Sequence variants of a minibinder against a metal-binding protein

The target was a metal-binding protein from Pseudomonadota.

Target sequence: MNRRNFIITSLGAAFLVRPALATPNQIEVFKAPTCGCCSAWVEHMVRAGFTVDARDVEQETLWSLKDRAGVTPELSSCHTAFIDGYFVEGHVPAGDIQRLLSERPDALGLTVPGMPIGSPGMEMGNQHDAYNTLLVLRNGSTAVFESHS

Starting binder sequence: QSEEEVERELQRILEEELAEARKMGLSEEQLQEVIRAFEELRKMKHKAKSSRDMKMFFVKVRNELAYLIILLAQ

The two are predicted to dock like this:
Amino acid sequence: MNRRNFIITSLGAAFLVRPALATPNQIEVFKAPTCGCCSAWVEHMVRAGFTVDARDVEQETLWSLKDRAGVTPELSSCHTAFIDGYFVEGHVPAGDIQRLLSERPDALGLTVPGMPIGSPGMEMGNQHDAYNTLLVLRNGSTAVFESHS
Amino acid sequence: QSEEEVERELQRILEEELAEARKMGLSEEQLQEVIRAFEELRKMKHKAKSSRDMKMFFVKVRNELAYLIILLAQ
Repeated sequence: MNRRNFIITSLGAAFLVRPALATPNQIEVFKAPTCGCCSAWVEHMVRAGFTVDARDVEQETLWSLKDRAGVTPELSSCHTAFIDGYFVEGHVPAGDIQRLLSERPDALGLTVPGMPIGSPGMEMGNQHDAYNTLLVLRNGSTAVFESHS
Repeated sequence: QSEEEVERELQRILEEELAEARKMGLSEEQLQEVIRAFEELRKMKHKAKSSRDMKMFFVKVRNELAYLIILLAQ
């Protein structure tokens, strides 16, 4: 019947460590409410370590967002995302986004136009279309950022 | 963009996507499902208020049909 050891009371410490998480990989995604393929791409991004904030918007709002960002119809896809002042249009592989953030070119963003088979979120067995991720320059022209096959 | 041009472009998109669906081996019943989805998508034509919006609408129609075809082909 000995007394317990003294309890080290946690210093219930008044100092709260706020989670000062650097969020260099936080990506904001805008999509129509019914976009099923958009969800598959979001899952790809989460698996790659991005923090994703996906938002449903009205179709007209999405078209307006694309217009203001400089995403022309010829460069457009189903969803539009933004990260660190860049747009990311469509089913862009996470590795290309990581390279974009490492290199930080003087550009508007990246696009994979349309919905190529085999792009992230568009997987169909072992089938793959060849496609490019395009870098969209400030004047609206494009350059090949990465080729995929 | 005239109404005739818009309808011609929508029909072109449908025919191209149906051709792709046939190449992927979709059944006649599945082709009818693609056509039904196309008719639902056409109802959004009125939301396009400018030539730029109309081009975006064509992109949406093509992308939605392409995705449906992939889902049906699996």

All structures and effects on binding described here were computed rather than measured, so they may be mistaken.

The first mutant, R52N/Q74N, was a poorer predicted binder than the starting design. On the binder's third helix, Arg52 had lain against the target's Asp67 and Pro73, forming a salt bridge with the aspartate and a hydrogen bond to the backbone of target Val71. Gln74, at the binder's C terminus, had only grazed target Glu123. The mutant could not be placed reliably on the target. A short, neutral asparagine would be unlikely to replace the arginine's interactions, though the two edits were not separated.

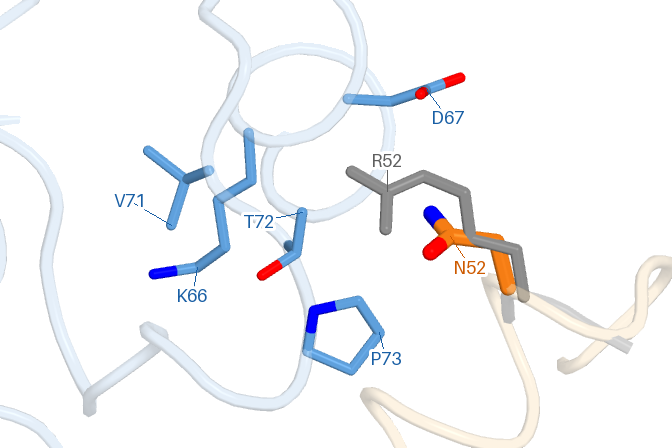
R52N laid onto the starting pose, with the old side chain in gray, the new one in orange and target residues, including Asp67, Val71 and Pro73, in blue. These views use one predicted model apiece and draw its polar contacts as dashes; the text counts only contacts that most of the models share.

With R52A/A73L, predicted affinity was again lower, and the binding mode was uncertain. Alanine removed both the charge and the reach of Arg52. Near the far end of the same helix, Ala73 had sat against target Met124, where a leucine may have been too bulky. Either edit could have contributed.

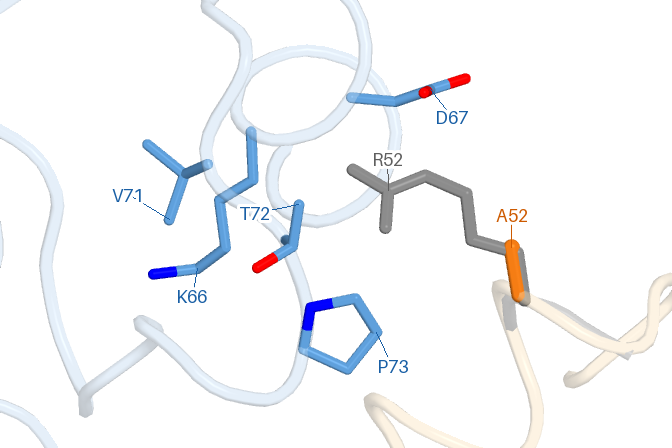
R52A superimposed on the starting pose, near target Asp67, Val71 and Pro73.

K47Q/Y67F was predicted to be harmful. Lys47, on the binder's second helix, had touched target Glu60, while Tyr67, on the third, had rested against target Gly36, Cys37, Met115 and Met122. The edits removed a positive charge beside a glutamate and the hydroxyl from an aromatic ring. No dependable model of the complex emerged to show which loss mattered.

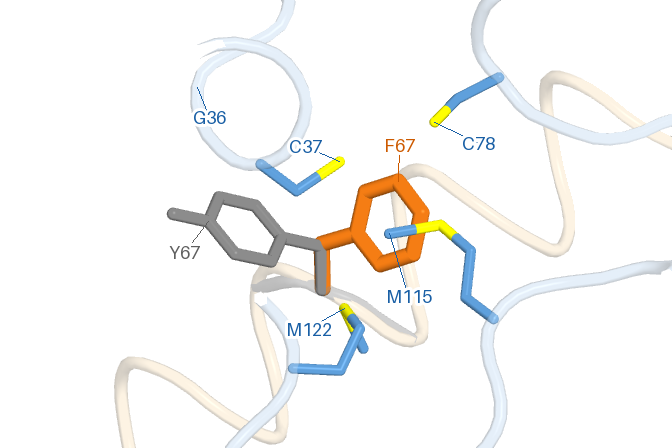
Y67F overlaid on the starting pose, among target Gly36, Cys37, Met115 and Met122.

The pair R52N/F57M was expected to hurt binding and left the binder's position unresolved. Besides giving up the arginine that paired with target Asp67, it replaced Phe57, a third-helix residue that had leaned on target Trp63. Methionine is also hydrophobic, but it is more flexible and has no ring to offer a tryptophan. Its own effect could not be told apart from that of losing Arg52.

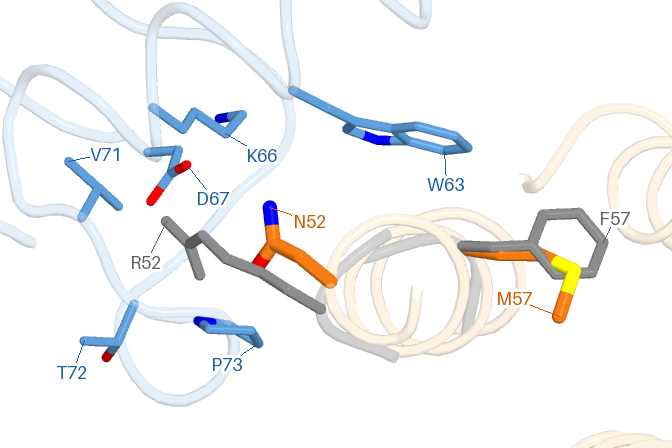
R52N/F57M laid onto the starting pose, with target Trp63, Asp67 and Pro73.

V59F/Y67F left predicted affinity about the same. In the middle of the third helix, Val59 had only brushed target Pro73 and Ser76, whereas the larger phenylalanine packed against Pro73 and Glu74. Binder Phe67 kept the tyrosine's contacts with target Met115 and Met122 and added Met124, but lost Gly36 and Cys37. The binder's Gln74 also took over from its Met24 against target Met124. The hydroxyl was therefore dispensable in this combination, although a gain at one position could have hidden a loss at the other. The starting design remained the parent sequence.

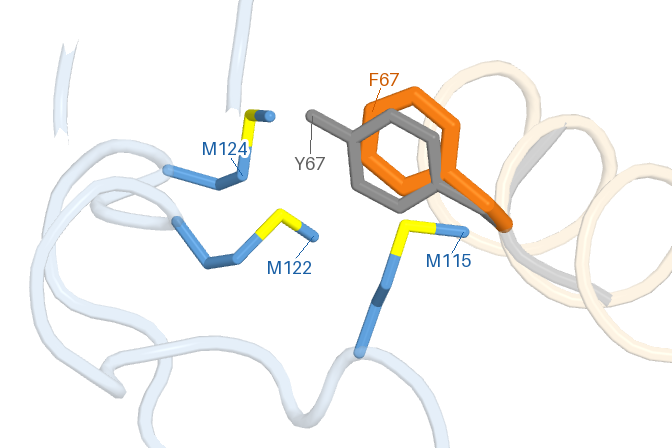
Y67F with the old binder laid onto the new pose, beside target Met115, Met122 and Met124.

The R52D/V59M mutant was a poorer predicted binder, with no well-defined placement. Aspartate put a negative charge where Arg52 had paired with target Asp67, plausibly turning attraction into repulsion. Whether a methionine could improve on the valine's light contact with target Pro73 and Ser76 stayed an open question.

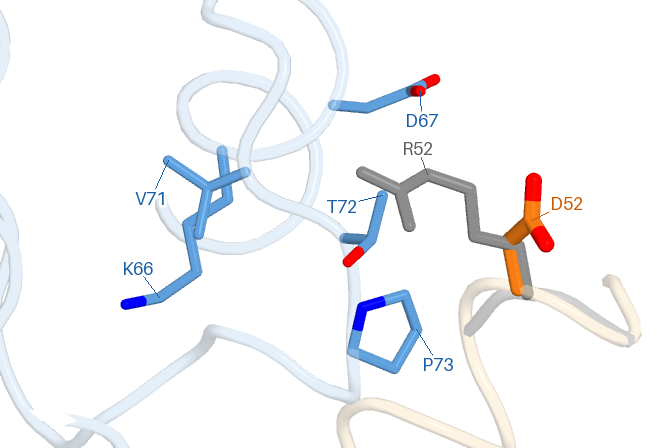
R52D superimposed on the starting pose, near target Lys66, Asp67 and Pro73.

On its own, R52L lowered predicted affinity. Leucine could in principle have covered some of target Pro73, but it can form neither the salt bridge to Asp67 nor the side-chain hydrogen bond to the Val71 backbone. Although the modelled complex was unreliable, this single edit showed that replacing Arg52 was enough to set the design back, and suggested that hydrophobic bulk was no substitute for its polar interactions.

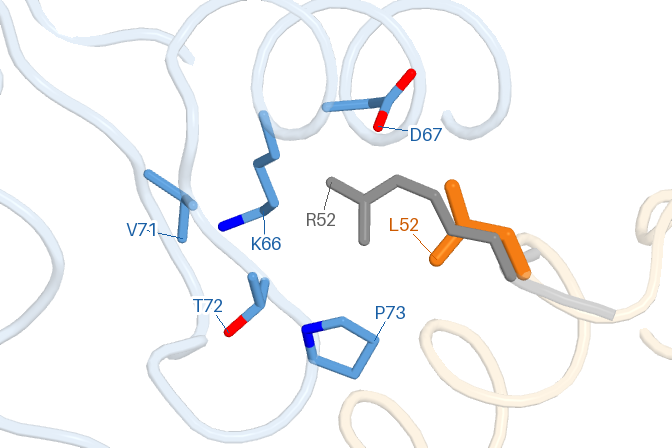
R52L with target Asp67, Val71 and Pro73.

Another single edit, I70E, was predicted to be harmful. Ile70, late in the third helix, had nestled against target Ile117 and Met124. The glutamate's contacts could not be established, but the likely difficulty was that a carboxylate pressed against those nonpolar side chains would shed water and get little in return.

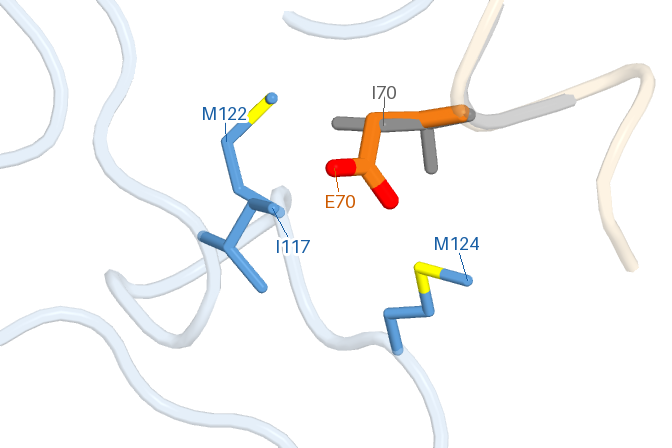
I70E overlaid on the starting pose, facing target Ile117, Met122 and Met124.

For K55E/M56R, predicted affinity was lower than that of the parent sequence, and the docking was ambiguous. On the binder's third helix, Lys55 had touched target Pro73, and Met56 had been tucked among target Trp63, Lys66, Pro73 and Ser76. The new glutamate may have been repelled by nearby target Glu74, while the arginine would have brought a positive charge close to target Lys66 in place of nonpolar packing. Neither edit could be singled out as the cause.

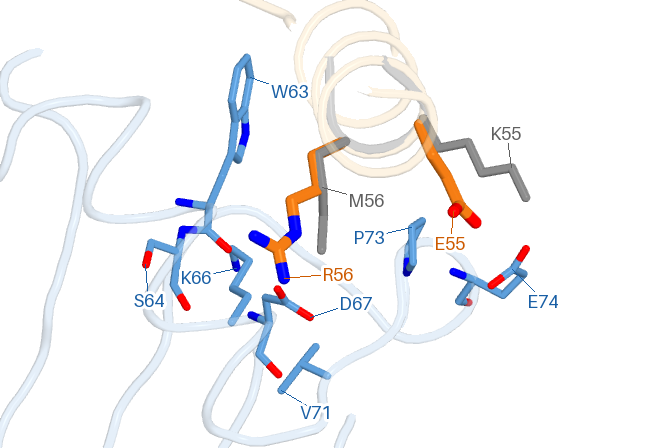
K55E/M56R laid onto the starting pose, near target Trp63, Lys66, Pro73 and Glu74.

K55R/I70L was a far better predicted binder. Binder Lys55 had simply lain against target Pro73; arginine kept that contact and added a salt bridge to the neighboring Glu74. Leu70 met target Ile117 and Met124 just as the isoleucine had. Elsewhere, binder Tyr67 gained contact with target Met124 and binder Met24 lost it. The new salt bridge, helped by arginine's long reach and broad charged tip, was an appealing explanation, but leucine's different shape may also have contributed. Both edits were carried forward in the new parent sequence.

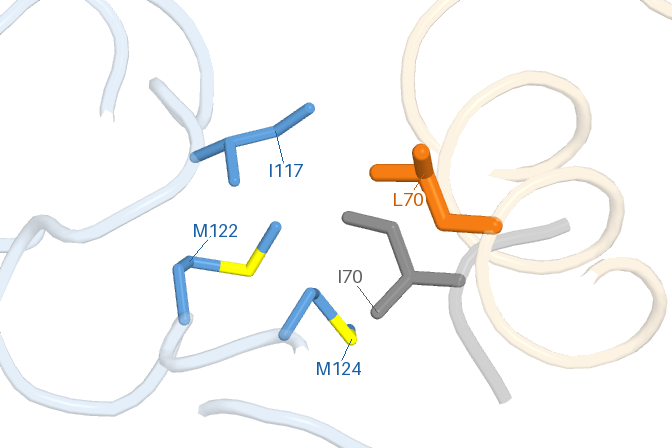
I70L beside target Ile117, Met122 and Met124.

R55Y/Y67L gave much lower predicted affinity than this new parent sequence, and no trustworthy docked structure. Tyrosine at binder position 55 could not preserve the salt bridge to target Glu74. Leucine at position 67 removed the broad ring that had stretched from target Gly36 and Cys37 to Met115, Met122 and Met124. Separate parts of the interface were thus altered together, and the cost could not be assigned to either.

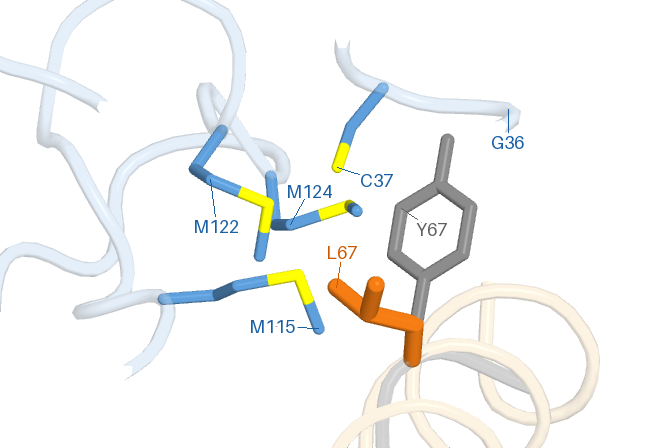
Y67L laid onto the parent pose, with target Gly36, Cys37, Met115, Met122 and Met124.

M56L/E64Y was expected to hurt binding badly. Both positions lay on the third helix, where Met56 had fitted among target Trp63, Lys66, Pro73 and Ser76, and Glu64 had scarcely reached target Met115. Branched leucine may have fitted less well than flexible methionine, or the large tyrosine may have crowded its surroundings. The model was too uncertain to distinguish these possibilities.

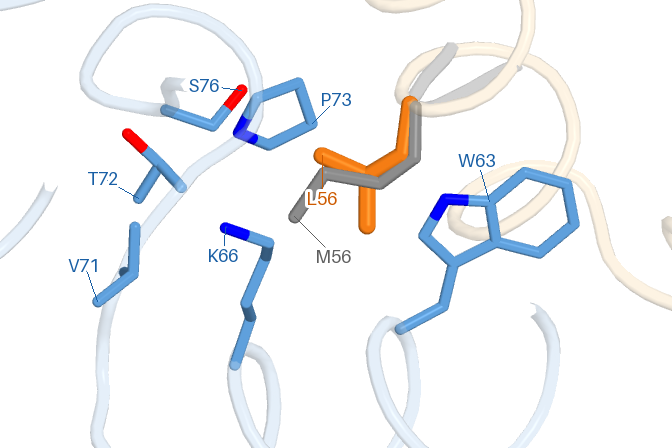
M56L superimposed on the parent pose, among target Trp63, Lys66, Pro73 and Ser76.

The R52K/D53A mutant was a much poorer predicted binder and had no settled orientation on the target. Lysine kept the positive charge but lacked the guanidinium group that suits arginine to engaging target Asp67 and the Val71 backbone together. Next door, alanine trimmed back Asp53, which had touched target Trp63. Charge alone may not have sufficed at position 52, though the second edit made that reading tentative.

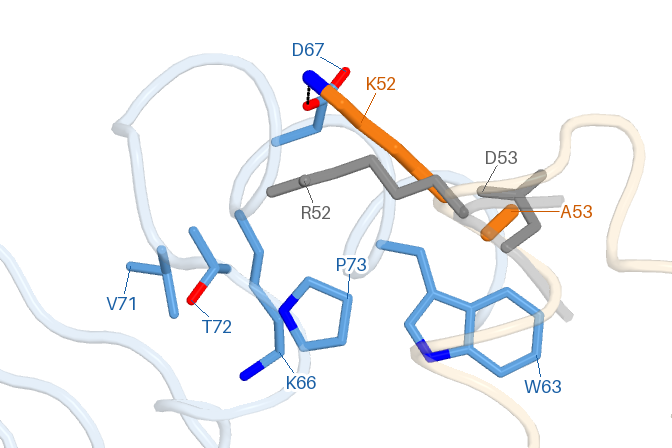
R52K/D53A with target Trp63, Asp67, Val71 and Pro73.

K47L/K60A was predicted to be helpful. Where Lys47 had contacted only target Glu60, leucine spread from the second helix across Gln59, Glu60 and Trp63. On the third helix, Lys60 had hydrogen-bonded to target Gln59, and its alanine replacement made no lasting contact. Other packing shifted too: binder Met24 regained target Met124, binder Val59 settled against target Ser76, binder Leu70 traded target Ile117 for Met122, and binder Tyr67 lost target Met122 and Met124. Added nonpolar cover for the tryptophan may have outweighed the lost hydrogen bond, but neither edit was tested alone. Both entered the parent sequence.

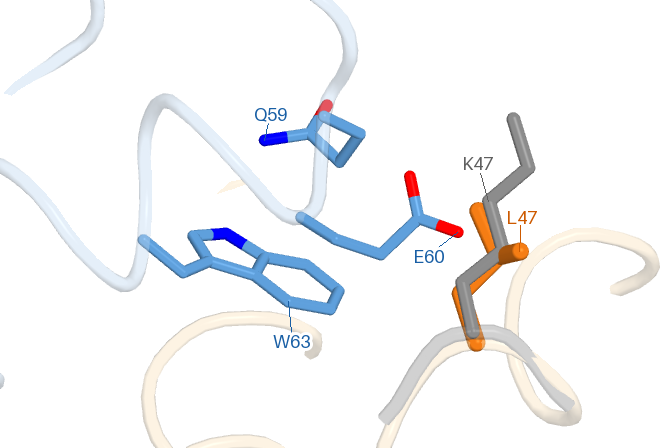
K47L beside target Gln59, Glu60 and Trp63.

With L70F, predicted affinity was higher still. Leucine had been touching target Met122 and Met124; phenylalanine held on to these and also reached Ile117 and Glu123. Binder Met44 picked up target Gln59, binder Ala66 met target Met115, and binder Tyr67 recovered target Met122, while a hydrogen bond from binder Gln74 to the backbone of target Glu123 disappeared. Here the gain belonged to a single edit, probably because the wide ring covered this largely hydrophobic patch more fully. Phe70 was kept in the parent sequence.

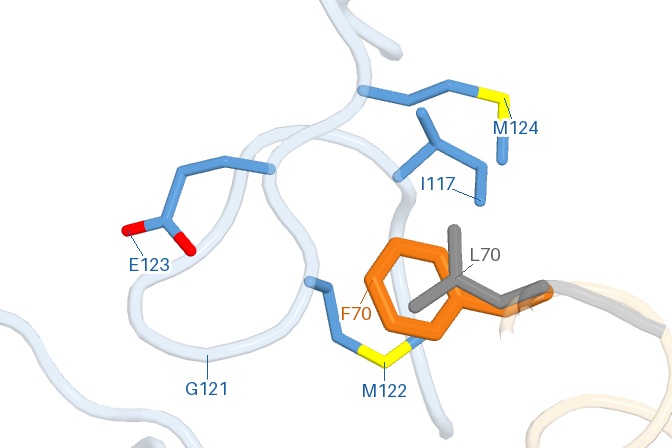
L70F with target Ile117, Met122, Glu123 and Met124.

R52E/V59I was predicted to be very harmful, and the complex could not be modelled convincingly. Glutamate reversed the charge facing target Asp67, and the result agreed with every earlier mutant lacking Arg52. Binder Val59 by now sat against target Pro73 and Ser76, and the extra carbon of isoleucine might also have disturbed that fit.

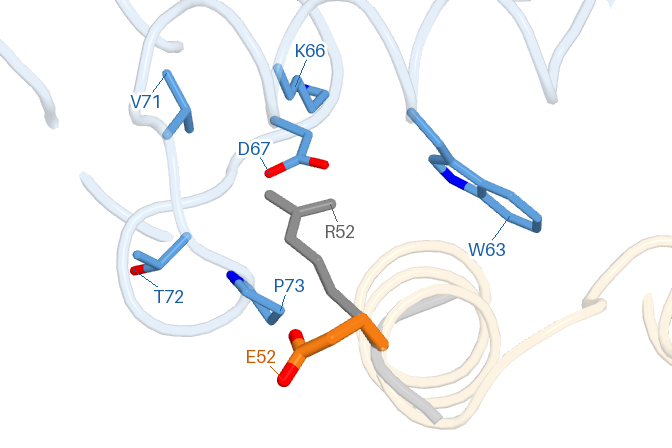
R52E overlaid on the parent pose, near target Asp67, Val71 and Pro73.

D53V made a poorer predicted binder. Early in the third helix, valine touched target Trp63 as the aspartate had, so the local contact did not explain the result. The losses appeared elsewhere: binder Leu47 came away from target Gln59 and Trp63, and binder Ala66 from target Met115. Valine branches close to the backbone and may have nudged the helices out of their earlier fit. The edit was not retained.

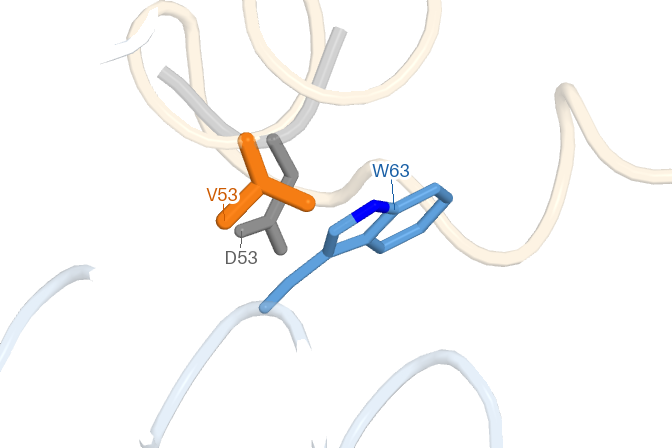
D53V beside target Trp63.

The best design overall was the one produced by L70F, a far better predicted binder than the start, with a confidently modelled interface. Relative to the starting sequence it carried K47L/K55R/K60A/I70F.

Final binder sequence: QSEEEVERELQRILEEELAEARKMGLSEEQLQEVIRAFEELRKMKHLAKSSRDMRMFFVAVRNELAYLIFLLAQ

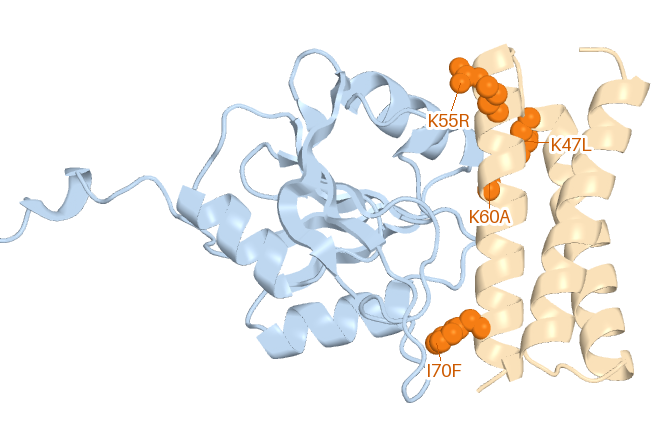
The whole final complex, with the target in pale blue, the binder in pale orange and the side chains that differ from the start as orange spheres.

Taken together, the predictions favored a binder whose third helix presented arginines at one end and aromatic rings at the other. Arg52 was the clearest preference, engaging target Asp67 and the Val71 backbone, and Arg55 paired with target Glu74 in all the improved designs. At binder position 70, a large hydrophobic side chain suited target Ile117, Met122 and Met124, with phenylalanine ahead of leucine. Nearby, binder Tyr67 covered target Met115 and Met122 and, in the final model, hydrogen-bonded to the backbone of target Gly36. The target's Trp63 was surrounded by binder Leu47, Asp53, Met56 and Phe57, with Leu47 favored alongside a small alanine at position 60.

The changes to avoid, on the evidence of single edits, were replacing Arg52, putting an acidic residue at position 70 and putting valine at position 53. More tentatively, since they came only in paired edits, the predictions also argued against replacing Met56, giving up the positive charge at position 55 or removing the aromatic ring at position 67.